# Nanobody replacements at a helical surface of an SMI1/KNR4 family protein

The binder covered a mostly helical surface of an SMI1/KNR4 family protein from Pseudoteredinibacter, where segments from both ends of the chain presented a mix of hydrophobic and charged side chains. All structures and binding outcomes here were computed, and none was measured.

Target sequence: MALNEDFEEVLEALQEIAERVPVPLDLPEHDDLVDIEEAILLPIPPIYRDFLLHASDLIIGSLEPATAADPSSHSYLADMAPEAWQRGLSRELLPICPCPEGYYAVNQDDEIVLWHFDGNTEEAAESIWHWARDIWANS

Starting nanobody: QVQLQESGGGLVQPGGSLRLSCAASGSLFVLGIVGWYRQAPGKQREPVAISDILYPDEYAEPVKGRFTISRDNAQNKVYLQMNSLKPEDTAVYYCWLENTATGEESWGQGTQVTVSS

Predicted complex (target, then binder):
């Protein structure tokens, strides 16, 4: 499935629905992502890197996905991932967004699952961009 | 609920062109799957062209190379450019949208396209 060029269209759509805020969030640079990978000792999948680099400054609905630009942010990925793992998320999964039931997370096949705090895991989306279109945009 | 309104149908000679337009109300248009179906007299409604922002545009085999779907997300519009029209393209053309989060479909009322000498 070739999503490369096509994420630009979903990104533009997300930007059209995003909230305007007085103090906008920053996007990370590549070095910020390297710092996170070194902190968590796990590579960030390329599709998730693209999301962080281009969409992590957007504020949409009630869900707050991980960010990567500001280490002091409550949503900073290098803090979120150890917290999710300590709560029971599998170390093979990298969280993308907390929610009331648990965490949305990306697996090694670039699919998004919803891990529940009660231990159940269910499929949520085919990719982080499908998650953004179908779940985040409607949150 | 998204509301869809088609325009641009009419009578055209074989070999001619028409451009159909569909205006959508509601924010879900930007994120949905949109497209065009048609129904000829005595036949079932069939897909013609589908646009999904995550995937390449898809076309029914009889219209490939002749029809082009396009979007204007800023104006909440979708278009169907129909070139090299043939009598067998005569049908009512419907704008269609699917909300990918819910699976709900929305349909326009249709616009008649007639290709005749």
């Amino acid at each position: 499935m070739a999503l490369n060029e096509d994420f630009e269209e979903v990104l533009e759509a997300l930007q059209e629905i995003a909230e305007r805020v007085p103090v906008p969030l920053d996007l990370p640079e590549h070095d910020d992502l390297v710092d996170i990978e070194e902190a968590i000792l796990l590579p960030i999948p390329p599709i998730y890197r693209d999301f962080l680099l281009h969409a992590s400054d957007l504020i949409i609905g009630s869900l707050e996905p991980a960010t990567a630009a500001d280490p002091s942010s409550h949503s900073y990925l290098a803090d979120m991932a150890p917290e999710a793992w300590q709560r029971g998320l599998s170390r093979e999964l990298l969280p993308i967004c907390p929610c009331p039931e648990g965490y949305y997370a990306v697996n090694q096949d670039d699919e998004i699952v919803l891990w529940h705090f009660d231990g159940n895991t269910e499929e949520a989306a085919e990719s982080i961009w499908h998650w953004a279109r179908d779940i985040w945009a409607n949150s | 609920q998204v509301q869809l309104q088609e325009s641009g149908g009419g009578l055209v000679q074989p070999g001619g062109s028409l451009r159909l337009s569909c205006a959508a109300s509601g924010s879900l248009f930007v994120l949905g799957i949109v497209g065009w179906y048609r129904q000829a007299p005595g036949k079932q409604r069939e897909p013609v062209a589908i646009s999904d922002i995550l995937y390449p545009d898809e076309y029914a085999e009889p219209v490939k190379g002749r029809f082009t779907i396009s979007r204007d997300n800023a104006q909440n519009k979708v278009y169907l450019q129909m070139n090299s029209l043939k009598p067998e393209d005569t049908a009512v053309y419907y704008c269609w949208l699917e909300n990918t989060a819910t699976g709900e479909e929305s349909w326009g009322q249709g616009t008649q396209v007639t290709v005749s000498s």

Numbering is sequential along each chain and follows no antibody scheme. At the start, the binder's CDR1 lay against target A13 and R133, CDR2 reached from V10 across to H130, and CDR3 met D134.

1. If L28P, L54F and T100N were tested together, the mutant should come out ahead of the starting design. In CDR1, L28 had only grazed target N138, whereas P28 rested on the hydrophobic A13 and I17. In CDR2, F54 kept the leucine's contacts with target V10, H130 and R133 and exchanged L3 and W129 for D6 and F7. In CDR3, N100 hydrogen-bonded to target D134, as threonine had. The pose also shifted, and no single replacement could be credited. This became the working design.

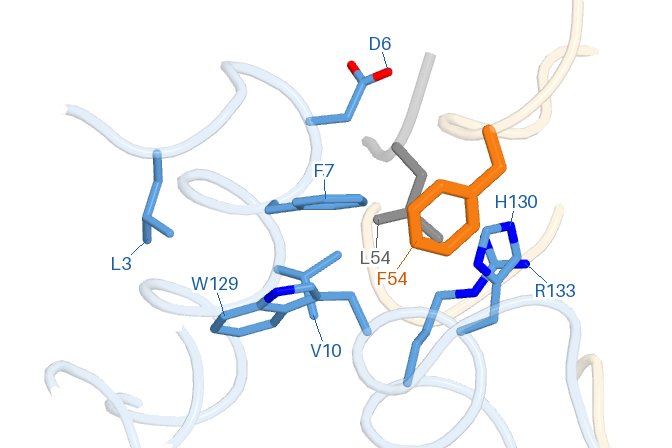
L54F near target F7, V10, H130 and R133, with the old side chain gray, the new one orange and target residues blue. The close-ups each come from a single predicted structure, whose polar contacts are dashed; the text counts only contacts that most of the models share.

2. The next mutant carried I53N, F54V and N100K; predicted target binding was greatly diminished. I53 had lain against target D6 and E9, F54 against the patch around V10, and N100 against D134. The mutant could not be placed reliably. Lysine might have suited the acidic D134, so lost hydrophobic bulk in CDR2 was a plausible cause.

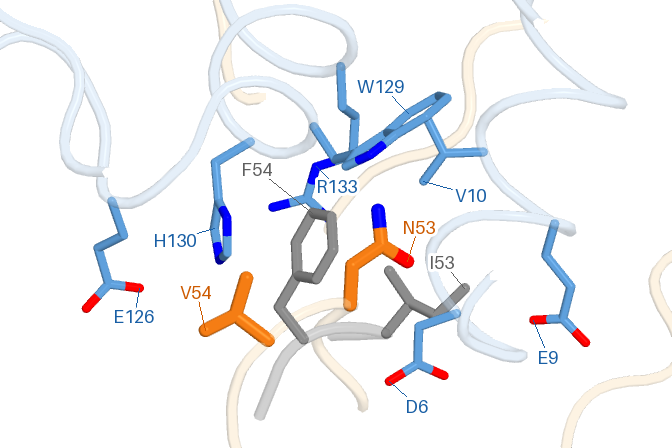
F54V and I53N laid onto the earlier pose, near target D6, E9, V10 and H130.

3. The modelled grip of the L31F and F54H mutant was far looser than the working design's. L31 in CDR1 had fitted against target A13 and I17, and no dependable binding position remained. Phenylalanine may have crowded that helix, or the more polar histidine may have been a poor partner for target F7 and V10.

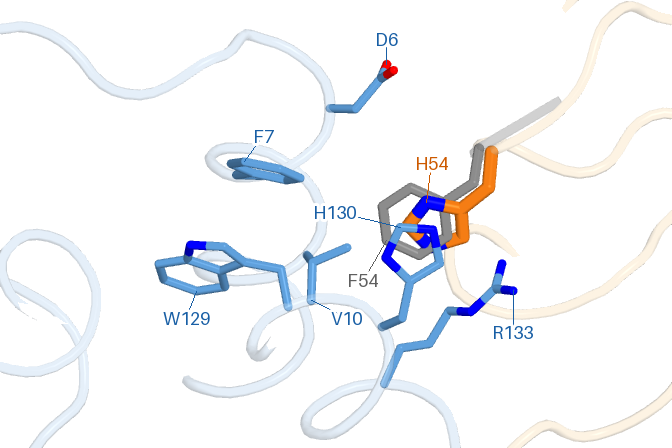
F54H laid onto the earlier pose, among target F7, V10, W129 and H130.

4. Relative to the working design, D52R with N99D was predicted to make the nanobody a much poorer binder. D52 in CDR2 had formed a salt bridge with target R133, and N99 in CDR3 a hydrogen bond with N138. The mutant's placement was uncertain. An arginine facing R133 probably turned attraction into repulsion, though the new acid at 99 may also have hurt.

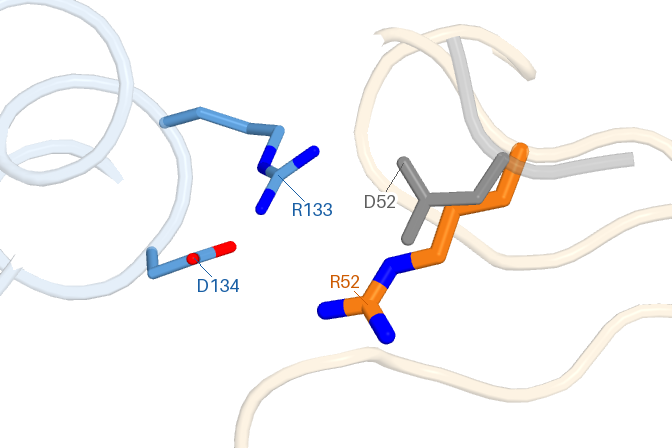
D52R beside target R133 and D134.

5. If V30E were tested, it should fall far behind the working design. V30 in CDR1 had nestled against target E9, V10 and A13, and this replacement alone left no convincing complex. Glutamate probably cost twice, by pushing a charge into a hydrophobic contact and by placing it next to the target's own E9.

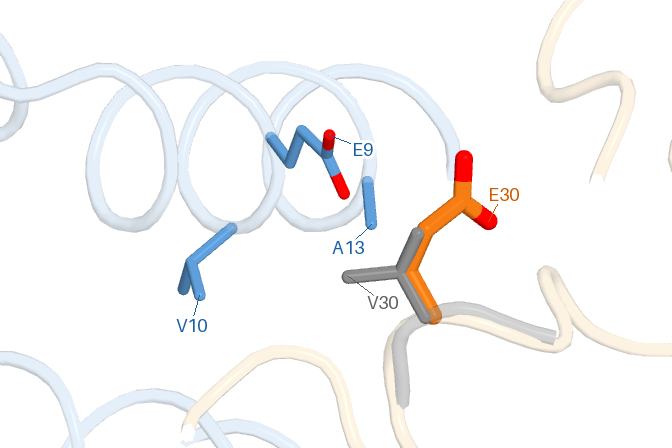
V30E beside target E9, V10 and A13.

6. This mutant combined V30N and D52Q; computed binding dropped sharply, and no trustworthy pose emerged. Asparagine put a polar group where valine had met target V10 and A13, while neutral glutamine could not keep the salt bridge to R133. The result suggested that these positions needed more than the mere absence of a repelling charge, although the two effects were not separated.

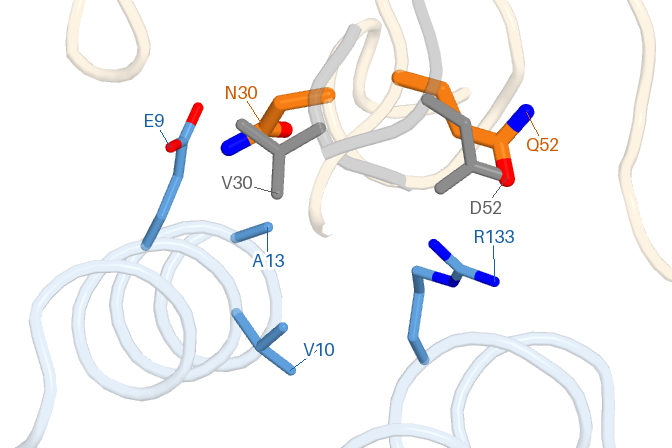
V30N and D52Q with target E9, V10, A13 and R133.

7. The I53L mutant's predicted grip was about as tight as before. Leucine lay against target D6 and E9 just as isoleucine had, so this CDR2 position appeared to accept different branching in an aliphatic side chain of the same size. The working design kept I53.

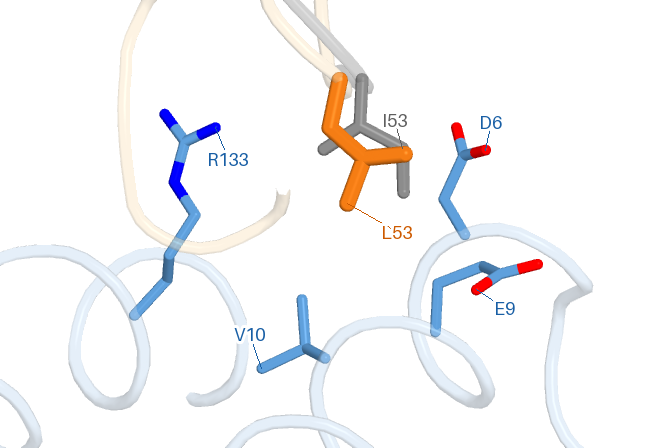
I53L near target D6, E9 and V10.

8. Compared with the working design, G32S, F54V and Y55P gave a far poorer predicted binder. G32 had only skirted target R133, F54 had covered the patch around V10, and Y55 had hydrogen-bonded to E126. No clear binding arrangement was found. Valine may have underfilled the patch, while proline removed the tyrosine hydroxyl and could have distorted CDR2.

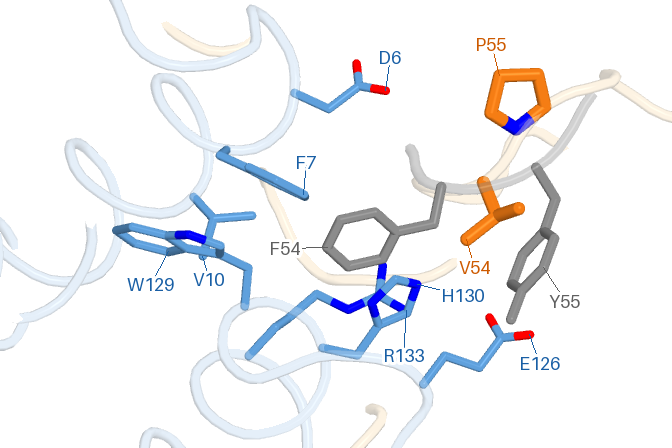
F54V and Y55P laid onto the earlier pose, near target F7, V10, E126 and H130.

9. If A101G were tested, it should come out far ahead of the working design. A101 in CDR3 had rested on target N138. Glycine only brushed D134 and N138, and the neighbouring binder residue T102 now settled against N138. Removing the methyl group may have given the loop the room or backbone freedom to sit better at the end of the target helix. G101 was carried forward.

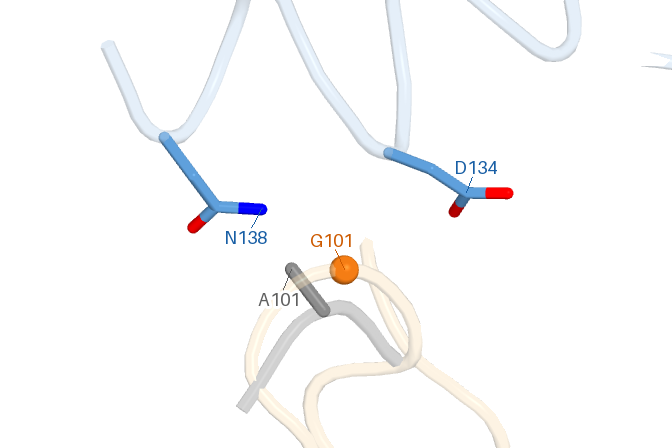
A101G beside target D134 and N138.

10. The mutant carried I53F and N100H; modelled target binding was much diminished. F53 added target V10 to the contacts with D6 and E9, and H100 kept the hydrogen bond to D134. The backbones of binder V30 and G32 gained hydrogen bonds to R133, but Y55 lost its bond to target E126 and T102 left N138. Those losses may have outweighed the gains, though the contacts did not explain so large a drop.

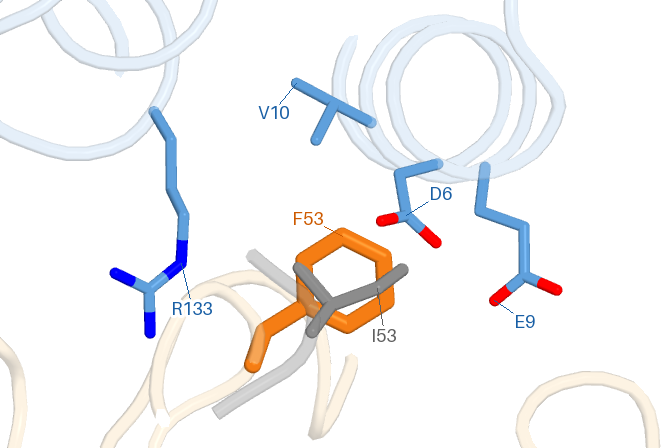
I53F near target D6, E9, V10 and R133.

11. With F29I and G32L, the predicted grip on the target was tighter than before. Position 29 had no steady target contact with either side chain, and L32 lacked even the glycine's faint contact with R133. Binder P28, however, now also reached target E16. An indirect effect on the shape of CDR1 was possible, but the contacts left the cause open. Both replacements joined the working design.

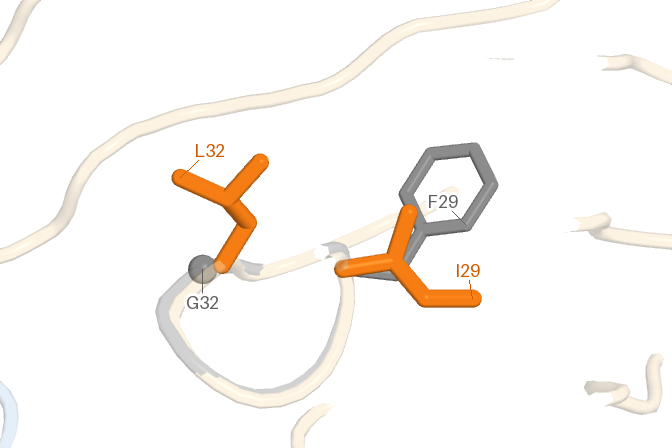
G32L and F29I, with no target residue close enough to be drawn.

12. Relative to the working design, F54R was expected to make the nanobody a far poorer binder. The phenyl ring had sat among target F7, V10, W129, H130 and R133, and with arginine the binder found no reliable position. This single replacement pointed to a need for a nonpolar side chain, since arginine would bring a charge into a largely hydrophobic site beside the positive R133.

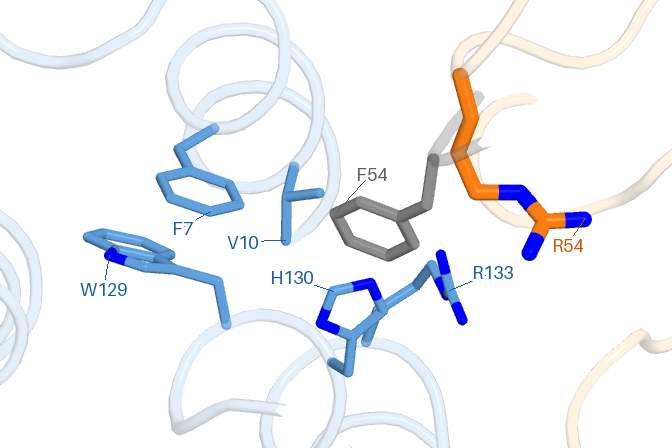
F54R among target F7, V10, W129, H130 and R133.

13. If L31M, N99V and N100L were tested together, they should finish far behind the working design. M31 touched target L14 in place of I17, and V99 lost the hydrogen bond to N138. L100 lay against target R133 and D134 and bonded to N138 through its backbone, but gave up the hydrogen bond to D134. Binder I53 also left target D6 and E9. Hydrophobic side chains may have been poor substitutes for the CDR3 amides on this polar stretch.

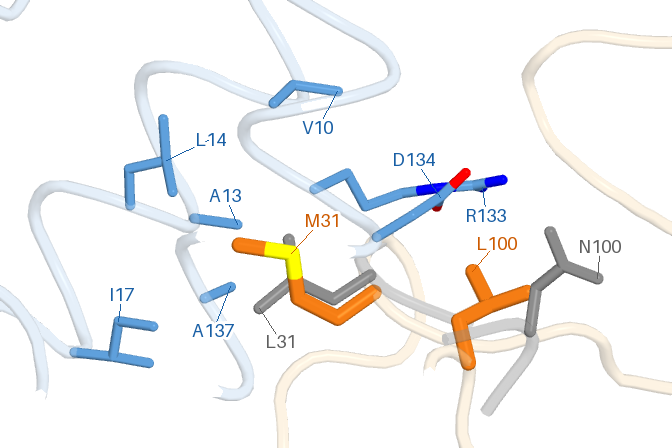
L31M and N100L near target A13, L14, I17, R133 and D134.

14. This mutant combined D52E, Y55F and G101Y; predicted binding was diminished. E52 kept the salt bridge to target R133, and Y101 spread over D134, I135 and N138. F55, lacking the hydroxyl, lost its hold on target E126, and binder N100 lost its hydrogen bond to D134. The added packing and new CDR1 backbone bonds to R133 apparently did not compensate, but no one replacement could be blamed.

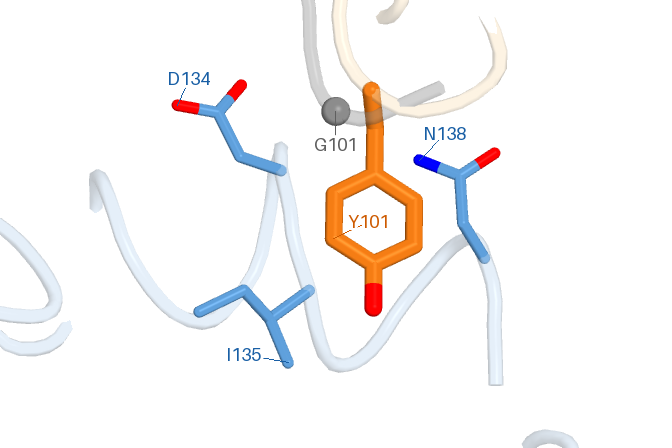
G101Y beside target D134, I135 and N138.

15. The computed grip of the F54L and N100P mutant was looser than before. L54 still met target F7, V10, H130 and R133 but no longer W129. P100 rested against target R133 and D134 without the hydrogen bond, and binder P28 lost E16. The smaller side chain at 54, the missing donor at 100, or both could have accounted for the decline.

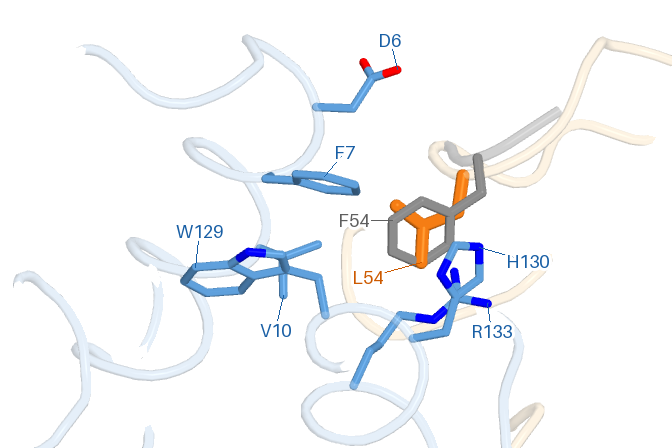
F54L among target F7, V10, W129, H130 and R133.

16. Relative to the working design, N100D made the nanobody a poorer predicted binder. The asparagine had hydrogen-bonded to target D134, whereas aspartate set a negative charge beside that carboxylate. Binder Y55 also lost its packing against target E126. Because asparagine and aspartate are almost the same shape, the exchange of a hydrogen bond for repulsion was the likely cause.

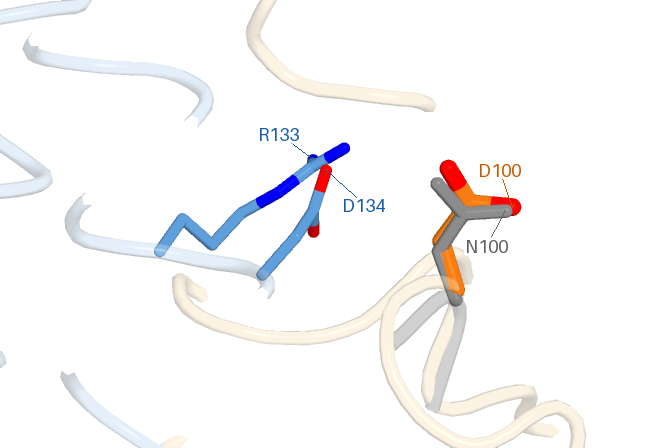
N100D beside target R133 and D134.

The best design was mutant 11, which carried L28P, F29I, G32L, L54F, T100N and A101G. It was predicted to bind far better than the starting nanobody, and its interface was modelled with confidence.

Final sequence: QVQLQESGGGLVQPGGSLRLSCAASGSPIVLLIVGWYRQAPGKQREPVAISDIFYPDEYAEPVKGRFTISRDNAQNKVYLQMNSLKPEDTAVYYCWLENNGTGEESWGQGTQVTVSS

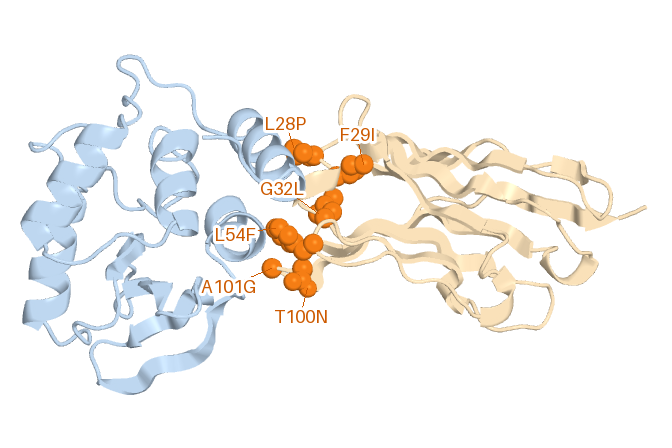
The whole final complex, with the target pale blue, the binder pale orange and the side chains that differ from the start as orange spheres.

The predictions favored a binder with a hydrophobic centre and matched polar contacts around it. Nonpolar P28, V30 and L31 lay along the target helix from E9 to I17. F54 occupied the patch formed by target F7, V10, W129, H130 and R133, with isoleucine or leucine serving about equally at binder position 53. Around these, the favored side chains were an acid at 52 for target R133, tyrosine at 55 for E126, and asparagines at 99 and 100 for N138 and D134. Framework N73 added a hydrogen bond to target E9. Glycine was strongly preferred to alanine at 101, with binder T102 meeting N138, and I29 and L32 helped as a pair without steady target contact.

The clearest things to avoid, each isolated by a single replacement, were charges near like charges on the target: glutamate at 30, arginine at 54 and aspartate at 100. Combined replacements also argued, less directly, against shrinking F54 or removing the polar groups at 52, 55, 99 and 100. New contacts alone did not ensure better predicted binding when established hydrogen bonds were lost along the way.